Substitutions in a minibinder against a PaaI family thioesterase

The binder covered a surface of the Algiphilus PaaI family thioesterase made up of an exposed β-strand, the helices beside it and nearby loops. In the starting design, the second strand of the 81-residue minibinder paired with that target strand through backbone hydrogen bonds, while its helix lay against the neighbouring surface. All structures and binding effects described here were predicted by computation, and none was measured in a laboratory.

Target sequence: MSQTSKGLERLRRERDYQGMLDVIPYTAHLGIAAETGADGPIYTLPPRDNHIGNKRLPAIHGGAVAALMEAAALVTVLVDEAQDRFPKPIDFSLDYLRSARLEPLHAACQVLRQGRRIAAVRVDCWQGEDRDKLTATGRVHLLLSMEEASST

Starting binder sequence: GLIVIIDIDIGVDDDGVRVRVRIRYIYYDVDDEDEDEARIFVRLRRPDGSVSYDVVIVEDEDEVVMYIPYIIIRILSPYLN

Co-folded model of the target and the binder:
């Protein structure tokens, strides 16, 4: 996953959030897409049949919600914080606030702090037009890669 | 090597059932070739205060992302609609 540093450099330089998503093994499986909004990237998990967790109350699989949030945090840090390698998640805390209906699920990130070795990212998820009515919220701590001393 | 610790706390408050999930990832290096596997430890705290533990072994740590969602679903299904 984090083997092609030159490919990542190009995607980062071009601020290609979608291209970064496509490097992550599970995002294509889930169909996660990114679009640049006024306040930064918005990530969307589409309502697919393989995302259904409860057939009697059709809802997006809770694990798919978590995957969206983690991918959003990773890609946001890779692009916005100029990382040369995929950060490694070290802590992911999330609250499931509402069932995610079979509708597009959106996620947006706020980098709360970027230290030398750890980035803290808040991820909020919502559906529809009301971004304040959160479906889920969480925080991801990512271990940042140290820059290699030698450049080759 | 990778150890994943999944803590699931299911509680009840004035608004009903509350679910919180925390996933911690512990990366480590060893000299042993069989340390490509990952171990996923699951701790579930129920509303009555009881706690249960489970372990899932994954042969390839790169496959961990495929197991975590299903573990979470299996545990949460009785508590979420």
């Amino acid at each position: 996953m984090s083997q092609t540093s030159k490919g990542l450099e190009r995607l980062r330089r071009e601020r290609d959030y979608q291209g970064m998503l496509d490097v992550i093994p599970y995002t294509a499986h889930l169909g996660i897409a990114a679009e640049t909004g006024a306040d930064g990237p918005i990530y969307t998990l589409p309502p697919r049949d393989n995302h259904i967790g409860n057939k009697r109350l059709p809802a997006i699989h809770g694990g798919a919600v978590a995957a969206l949030m983690e991918a959003a945090a990773l890609v946001t840090v890779l692009v916005d914080e100029a990382q040369d390698r995929f950060p490694k998640p070290i802590d992911f805390s999330l609250d499931y606030l509402r069932s995610a209906r079979l509708e597009p699920l959106h996620a947006a990130c706020q980098v709360l702090r970027q230290g030398r070795r750890i980035a803290a990212v808040r991820v909020d998820c919502w559906q529809g037009e009301d971004r304040d009515k959160l479906t889920a919220t969480g925080r991801v701590h990512l271990l940042l890669s140290m820059e290699e001393a030698s450049s080759t | 090597g990778l150890i994943v610790i999944i803590d699931i706390d299911i509680g009840v408050d004035d608004d009903g059932v509350r679910v919180r999930v925390r996933i911690r990832y512990i990366y480590y290096d060893v000299d042993d070739e069989d340390e490509d596997e990952a171990r996923i430890f699951v701790r579930l705290r129920r509303p009555d205060g009881s706690v249960s533990y489970d372990v899932v072994i994954v042969e390839d740590e790169d496959e961990v992302v495929m197991y975590i969602p299903y573990i979470i679903i299996r545990i949460l299904s009785p508590y979420l609609n």

Each trial made one or two substitutions in the reference, meaning the best design so far, and was compared with it. Substitutions were carried forward only when the variant ranked better.

1. Arg22Val and Ile23Ser changed the binder's pairing strand. Arg22 had formed a salt bridge with target Asp91 and rested on Ser93, while Ile23 had packed against target Phe92 and hydrogen-bonded to its backbone. The variant ranked worse than the start and could not be placed confidently on the target. Losing hydrophobic cover over Phe92 was a plausible cause, although this trial did not separate the two substitutions.

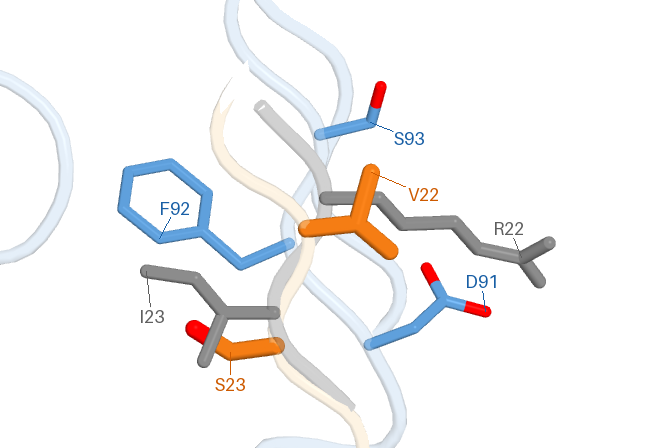
Arg22Val and Ile23Ser, with old side chains in gray, new ones in orange, and target Asp91, Phe92 and Ser93 in blue. The close-ups each come from a single predicted structure, whose polar contacts are dashed; the description keeps to bonds found in a majority of the models.

2. Tyr25Glu was paired with Tyr70Leu. Binder Tyr25 had hydrogen-bonded to target Glu70, packed against Pro89 and Ile90, and paired with the Ile90 backbone; binder Tyr70 had no lasting target contact. Predicted binding was greatly reduced, and no reliable pose emerged. A glutamate at 25 would remove aromatic packing and bring a negative charge near target Glu70, though the helix substitution may also have contributed.

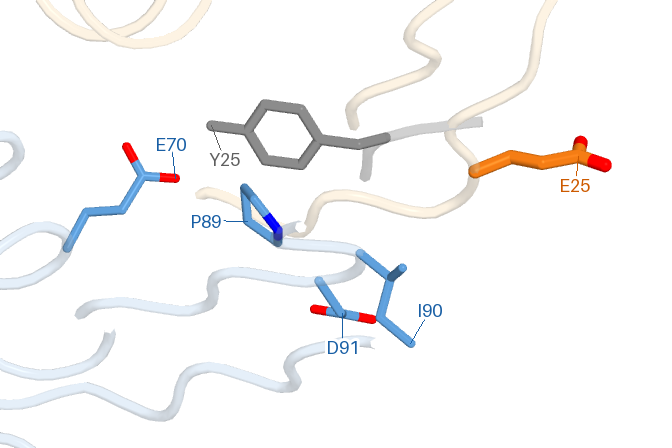
Tyr25Glu, laid onto the earlier design's pose, with target Glu70, Pro89, Ile90 and Asp91.

3. Arg22His replaced the arginine that formed a salt bridge with target Asp91 and touched Ser93. Predicted binding was essentially unchanged. Histidine hydrogen-bonded to Asp91 and lay against both residues, with small contact shifts along the binder's helix and tail. A shorter polar side chain apparently served about as well.

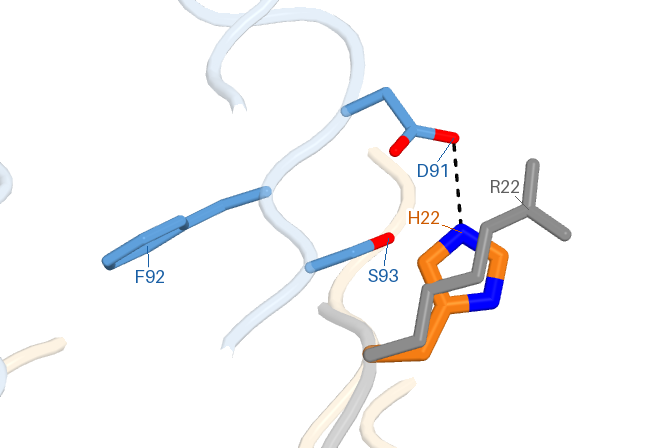
Arg22His beside target Asp91, Phe92 and Ser93.

4. Arg22Gln exchanged the same partner of target Asp91 for a neutral amide. This variant scored about level with the reference. Glutamine only grazed target Phe92 and Ser93, suggesting that the salt bridge contributed little and making Ile23Ser the likelier source of the loss in trial 1.

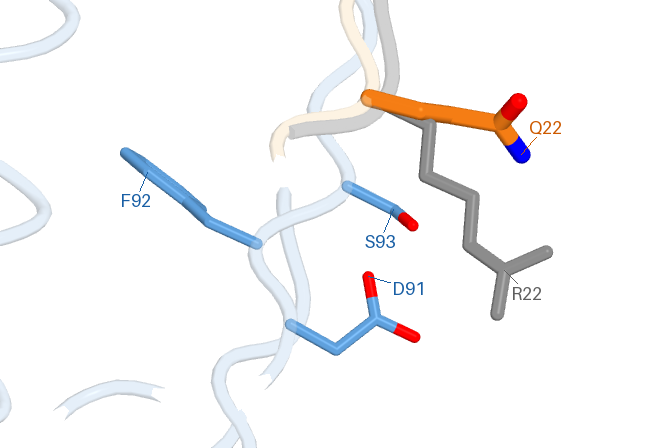
Arg22Gln with target Asp91, Phe92 and Ser93.

5. Val21Tyr and Ile23Trp put aromatic rings on the binder's strand. Val21 had paired with the backbone of target Leu94 and packed against Leu94 and Tyr96; Ile23 had paired with and rested on target Phe92. The variant ranked far worse, and its binding mode was uncertain. The rings probably needed more room than strand pairing allowed, but neither was tested alone.

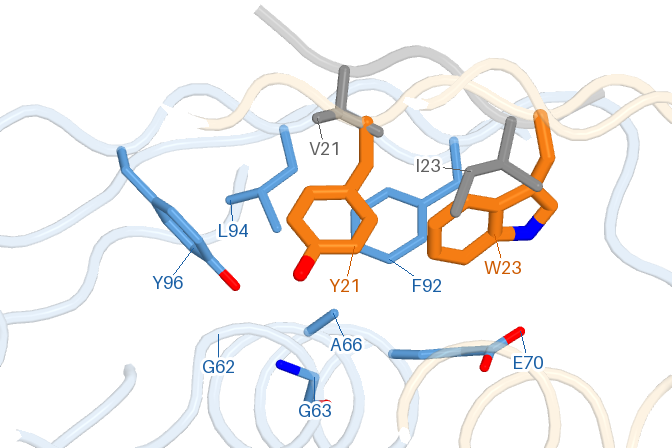
Val21Tyr and Ile23Trp among target residues including Ala66, Phe92, Leu94 and Tyr96.

6. Val65Gln changed a binder helix residue that had leaned on target Tyr26. Predicted binding improved, and the variant became the reference. Glutamine kept the Tyr26 contact and added a hydrogen bond to target Glu70, while binder Asn81 lost its backbone bond to target Ser99. The longer side chain probably helped by reaching surface that valine could not.

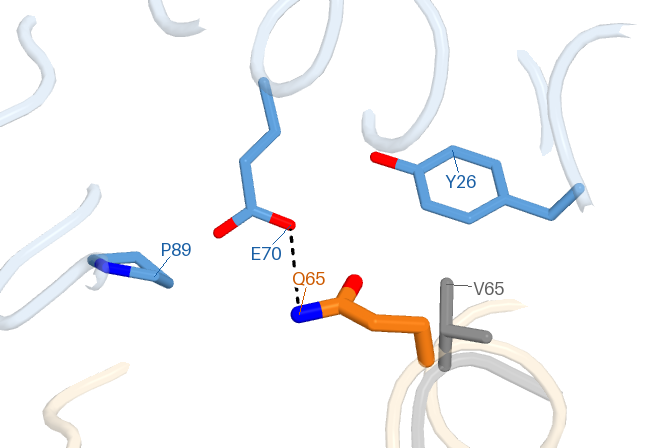
Val65Gln near target Tyr26, Glu70 and Pro89.

7. Ile73Tyr replaced a helix residue that, in this reference, only brushed target Gly63. The variant scored far above the reference and took its place. Tyrosine packed against target His61, and binder Leu80 gained contact with target Tyr96, although binder Gln65 lost its hydrogen bond to target Glu70. The broad ring likely fitted the His61 loop better than isoleucine had.

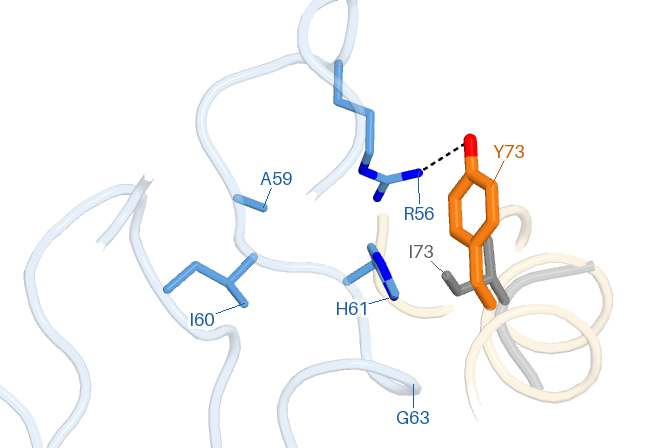
Ile73Tyr with target Arg56, Ala59, Ile60, His61 and Gly63.

8. Gln65Phe removed a glutamine that now made only light contact with target Tyr26 and Glu70. The ranking stayed about the same, so Gln65 was retained. Phenylalanine lay against target Tyr26 and Pro89, and binder Tyr27 gained contact with target Ile90. Aromatic packing could apparently stand in for the amide here.

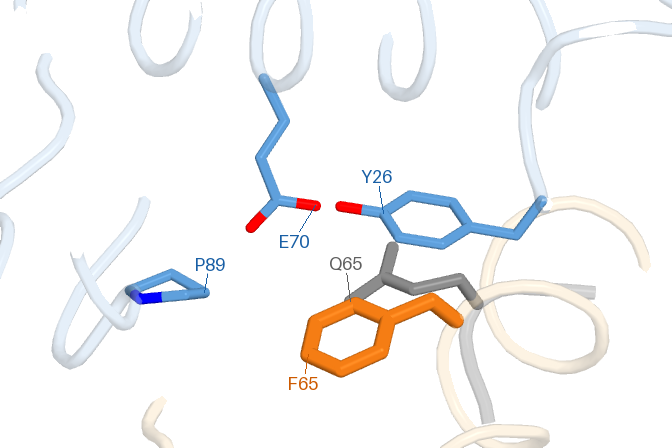
Gln65Phe beside target Tyr26, Glu70 and Pro89.

9. Arg24Tyr altered a strand residue that had only skimmed target Ile90 and Asp91. The variant scored below the reference. Tyrosine packed against Asp91, and binder Arg22 lost its salt bridge to that residue. Because that bridge had seemed dispensable in trials 3 and 4, the contacts did not clearly explain the result.

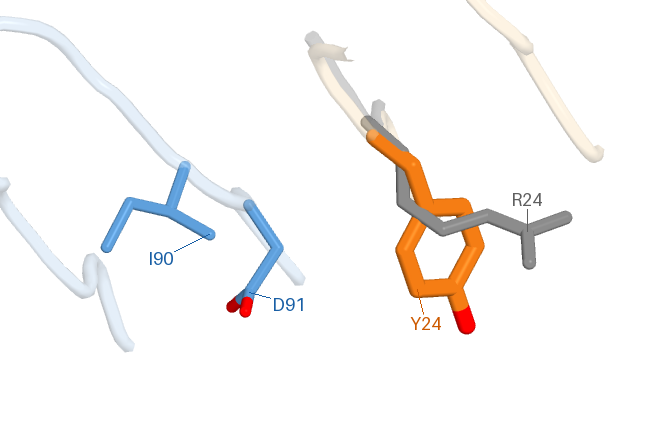
Arg24Tyr next to target Ile90 and Asp91.

10. Pro69Ile and Ile72Leu were made together in the binder's helix. Pro69 had touched target Tyr26 and Gly63, and Ile72 had covered target Gly62 and Gly63. The pair ranked better, and both were carried forward. Ile69 kept the proline's contacts and added target Ala67, while Leu72 rested on Gly63. Binder Gln65 regained its hydrogen bond to target Glu70, binder Met66 reached target His29, and the binder's Leu80 backbone bonded to target Ser99. The helix may have seated more closely, but neither substitution could be credited alone.

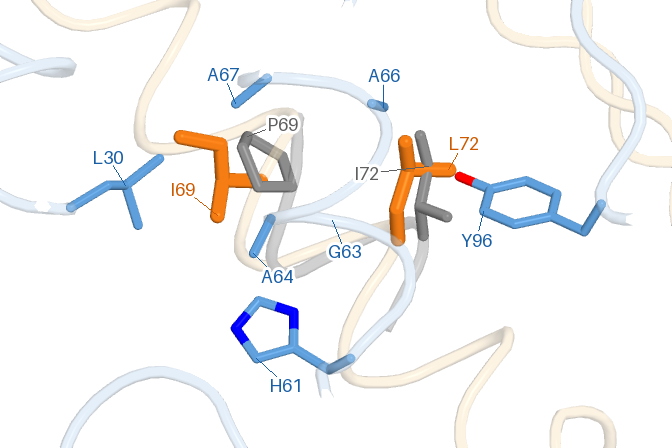
Pro69Ile and Ile72Leu with target residues including Leu30, Gly63, Ala67 and Tyr96.

11. Tyr73Ile restored the starting residue where tyrosine had lain against target His61. Predicted binding was reduced. Isoleucine touched target Leu57 instead, supporting the inference from trial 7 that the aromatic ring suited this loop better.

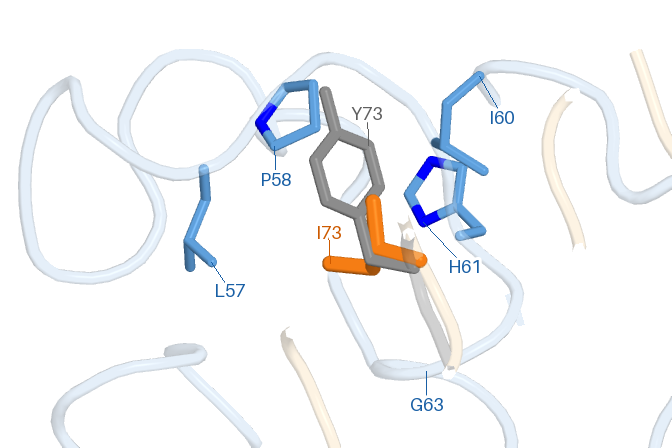
Tyr73Ile among target Leu57, Pro58, Ile60, His61 and Gly63.

12. Arg20Lys and Leu72Glu changed, respectively, a strand residue salt-bridged to target Asp95 and a helix residue resting on target Gly63. The variant ranked worse. Lysine touched Asp95 without the bridge, and glutamate still contacted Gly63. The lost ion pair, the cost of burying a charge against glycine, or both could have been responsible.

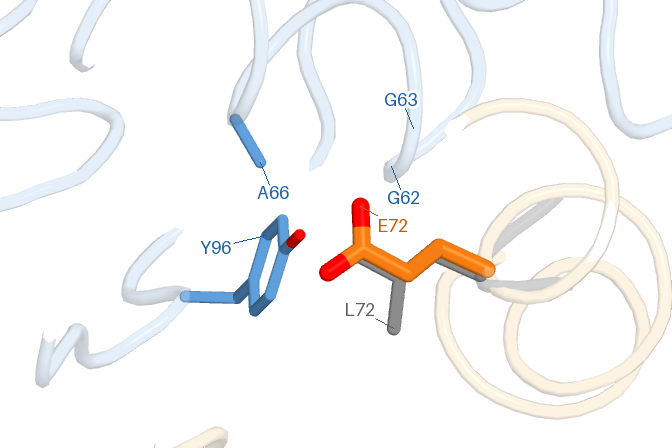
Leu72Glu with target Gly62, Gly63, Ala66 and Tyr96.

13. Val19Ile enlarged a strand residue that packed against target Tyr96 and paired with its backbone. Predicted binding showed no clear change, and valine stayed. Isoleucine made the same contacts, so its extra carbon seemed to be accommodated without adding anything useful.

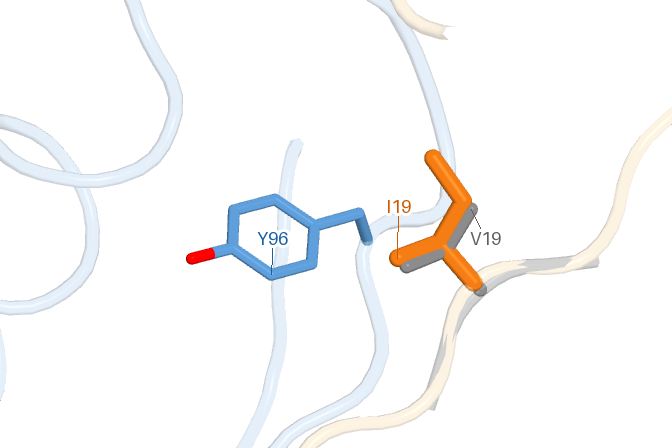
Val19Ile beside target Tyr96.

14. Ile69Thr was combined with Ser77Leu in the helix. Ile69 had contacted target Tyr26, Gly63 and Ala67, whereas Ser77 had scarcely reached target Asn54 and His61. The variant ranked about level with the reference and was not kept. Threonine lost the Ala67 contact, and binder Met66 and Leu72 lost theirs with target His29 and Gly63. Meanwhile Leu77 packed against target Gly53 and Asn54, and binder Asn81 paired with the Asn54 backbone. Gains at the loop may have offset losses along the helices.

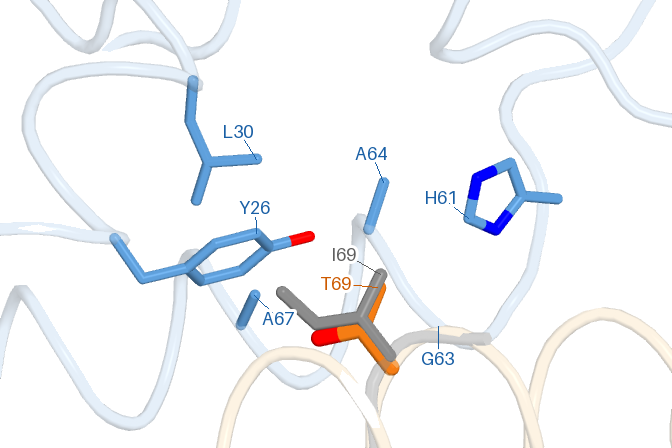
Ile69Thr with target residues including Tyr26, Leu30, Gly63 and Ala67.

15. Leu76Ala shortened a helix side chain that had packed against target Tyr96. It scored below the reference. Alanine hardly reached the ring, and a new hydrogen bond from binder Ser77 to the backbone of target Gly62 apparently did not make up for the lost hydrophobic contact.

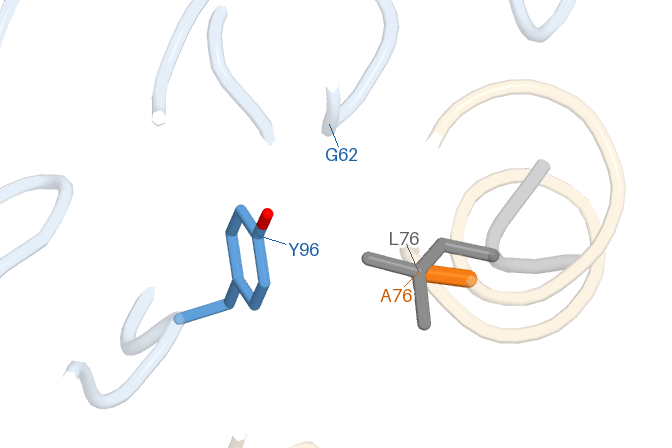
Leu76Ala near target Gly62 and Tyr96.

16. Gln65Ile and Leu72Ile placed β-branched residues in the helix. Gln65 had touched target Tyr26 and hydrogen-bonded to Glu70, and Leu72 had rested on target Gly63. Predicted binding was reduced. Ile65 kept only the Tyr26 contact, Ile72 covered target Gly62 and Gly63, and binder Met66 and Ile69 both lost contact with target Tyr26. Looser packing there and the missing hydrogen bond were possible causes, with each substitution's share unresolved.

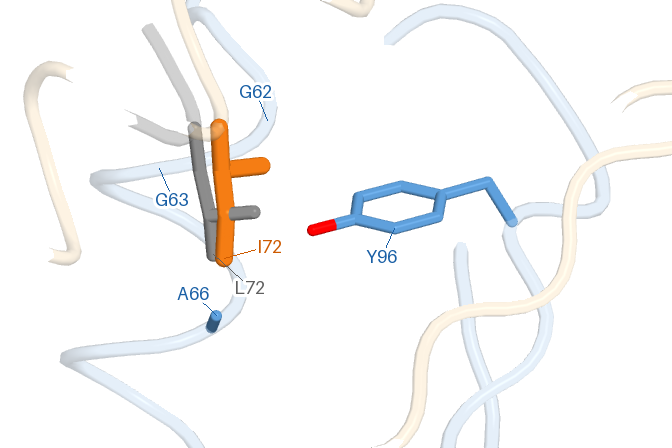
Leu72Ile with target Gly62, Gly63, Ala66 and Tyr96.

17. Val19Ile and Tyr73Ile together changed the residues lying against target Tyr96 and His61. The combination ranked worse. Ile19 preserved the valine's contacts, Ile73 touched target Pro58 and His61, and binder Leu80 lost its backbone bond to target Ser99. Trials 11 and 13 pointed to Tyr73Ile as the cause, suggesting that merely touching His61 did not replace the ring.

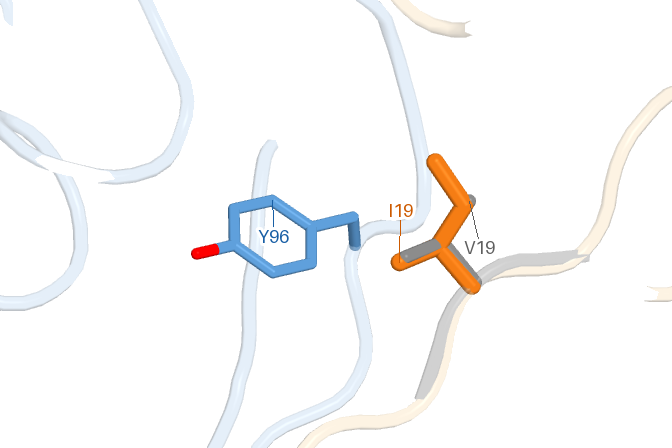
Val19Ile alongside target Tyr96.

18. Leu76Asn swapped the leucine on target Tyr96 for a polar residue of similar size. The variant scored below the reference. Asparagine found no stable partner on the target, and the bond from binder Leu80 to target Ser99 disappeared. Together with the alanine result, this implied that position 76 needed both reach and hydrophobic character.

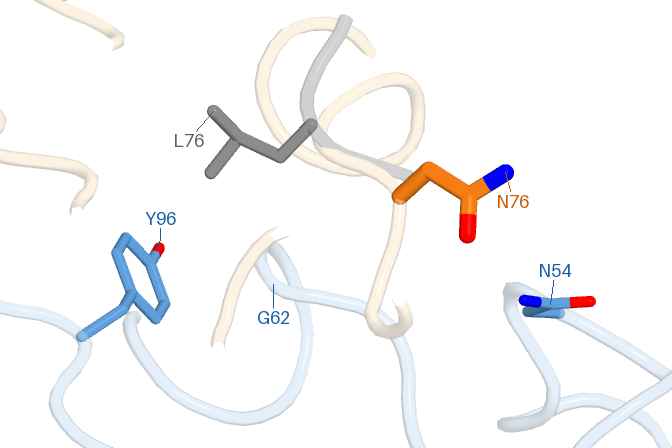
Leu76Asn with target Asn54, Gly62 and Tyr96.

19. Val19Ile and Arg20Ile changed adjacent strand residues, the first paired with target Tyr96 and the second salt-bridged to target Asp95. Predicted binding was reduced. Ile19 kept the Tyr96 contacts, but Ile20 only brushed target Leu94 and Asp95. Since Val19Ile alone had been neutral, Arg20Ile was the likely cause, probably through loss of the ion pair.

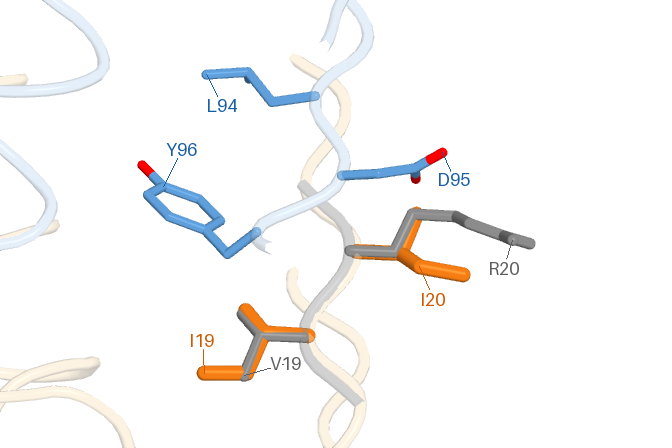
Val19Ile and Arg20Ile opposite target Leu94, Asp95 and Tyr96.

The best design overall came from trial 10 and carried Val65Gln, Pro69Ile, Ile72Leu and Ile73Tyr, all in the binder's helix. It ranked far better than the start, and its interface was predicted with confidence.

Final binder sequence: GLIVIIDIDIGVDDDGVRVRVRIRYIYYDVDDEDEDEARIFVRLRRPDGSVSYDVVIVEDEDEVQMYIIYILYRILSPYLN

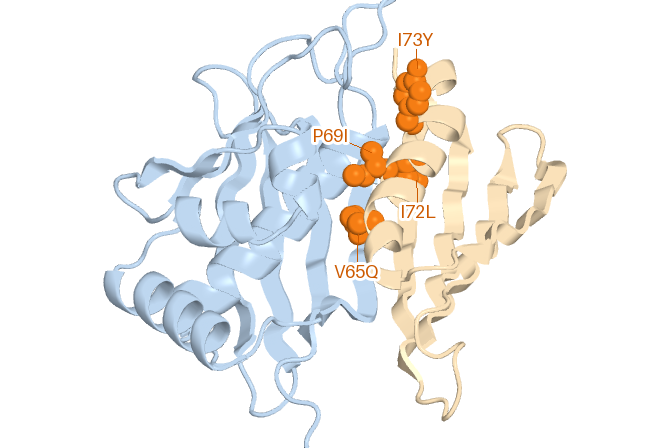
The whole final complex, with the target in pale blue, the binder in pale orange and the side chains that differ from the start as orange spheres.

On this target, the predictions favored a binder strand paired along target Ile90 to Tyr96, with modest aliphatic side chains at binder positions 19, 21 and 23 and a tyrosine at 25 reaching target Glu70. They preferred arginine at 20, opposite target Asp95, whereas position 22 also accepted histidine or glutamine. In the binder's helix, they favored tyrosine at 73 against target His61, leucine at 76 against target Tyr96, and glutamine or phenylalanine at 65 beside target Tyr26. Binder Ile69 and Leu72 were favored as a pair over the small residues around target Gly63.

The predictions argued against isoleucine at binder position 73, a small or polar residue at 76, and tyrosine at 24. On the less direct evidence of paired substitutions, they also disfavored large rings at 21 and 23, serine at 23, glutamate at 25 or 72, isoleucine at both 65 and 72, and replacement of Arg20.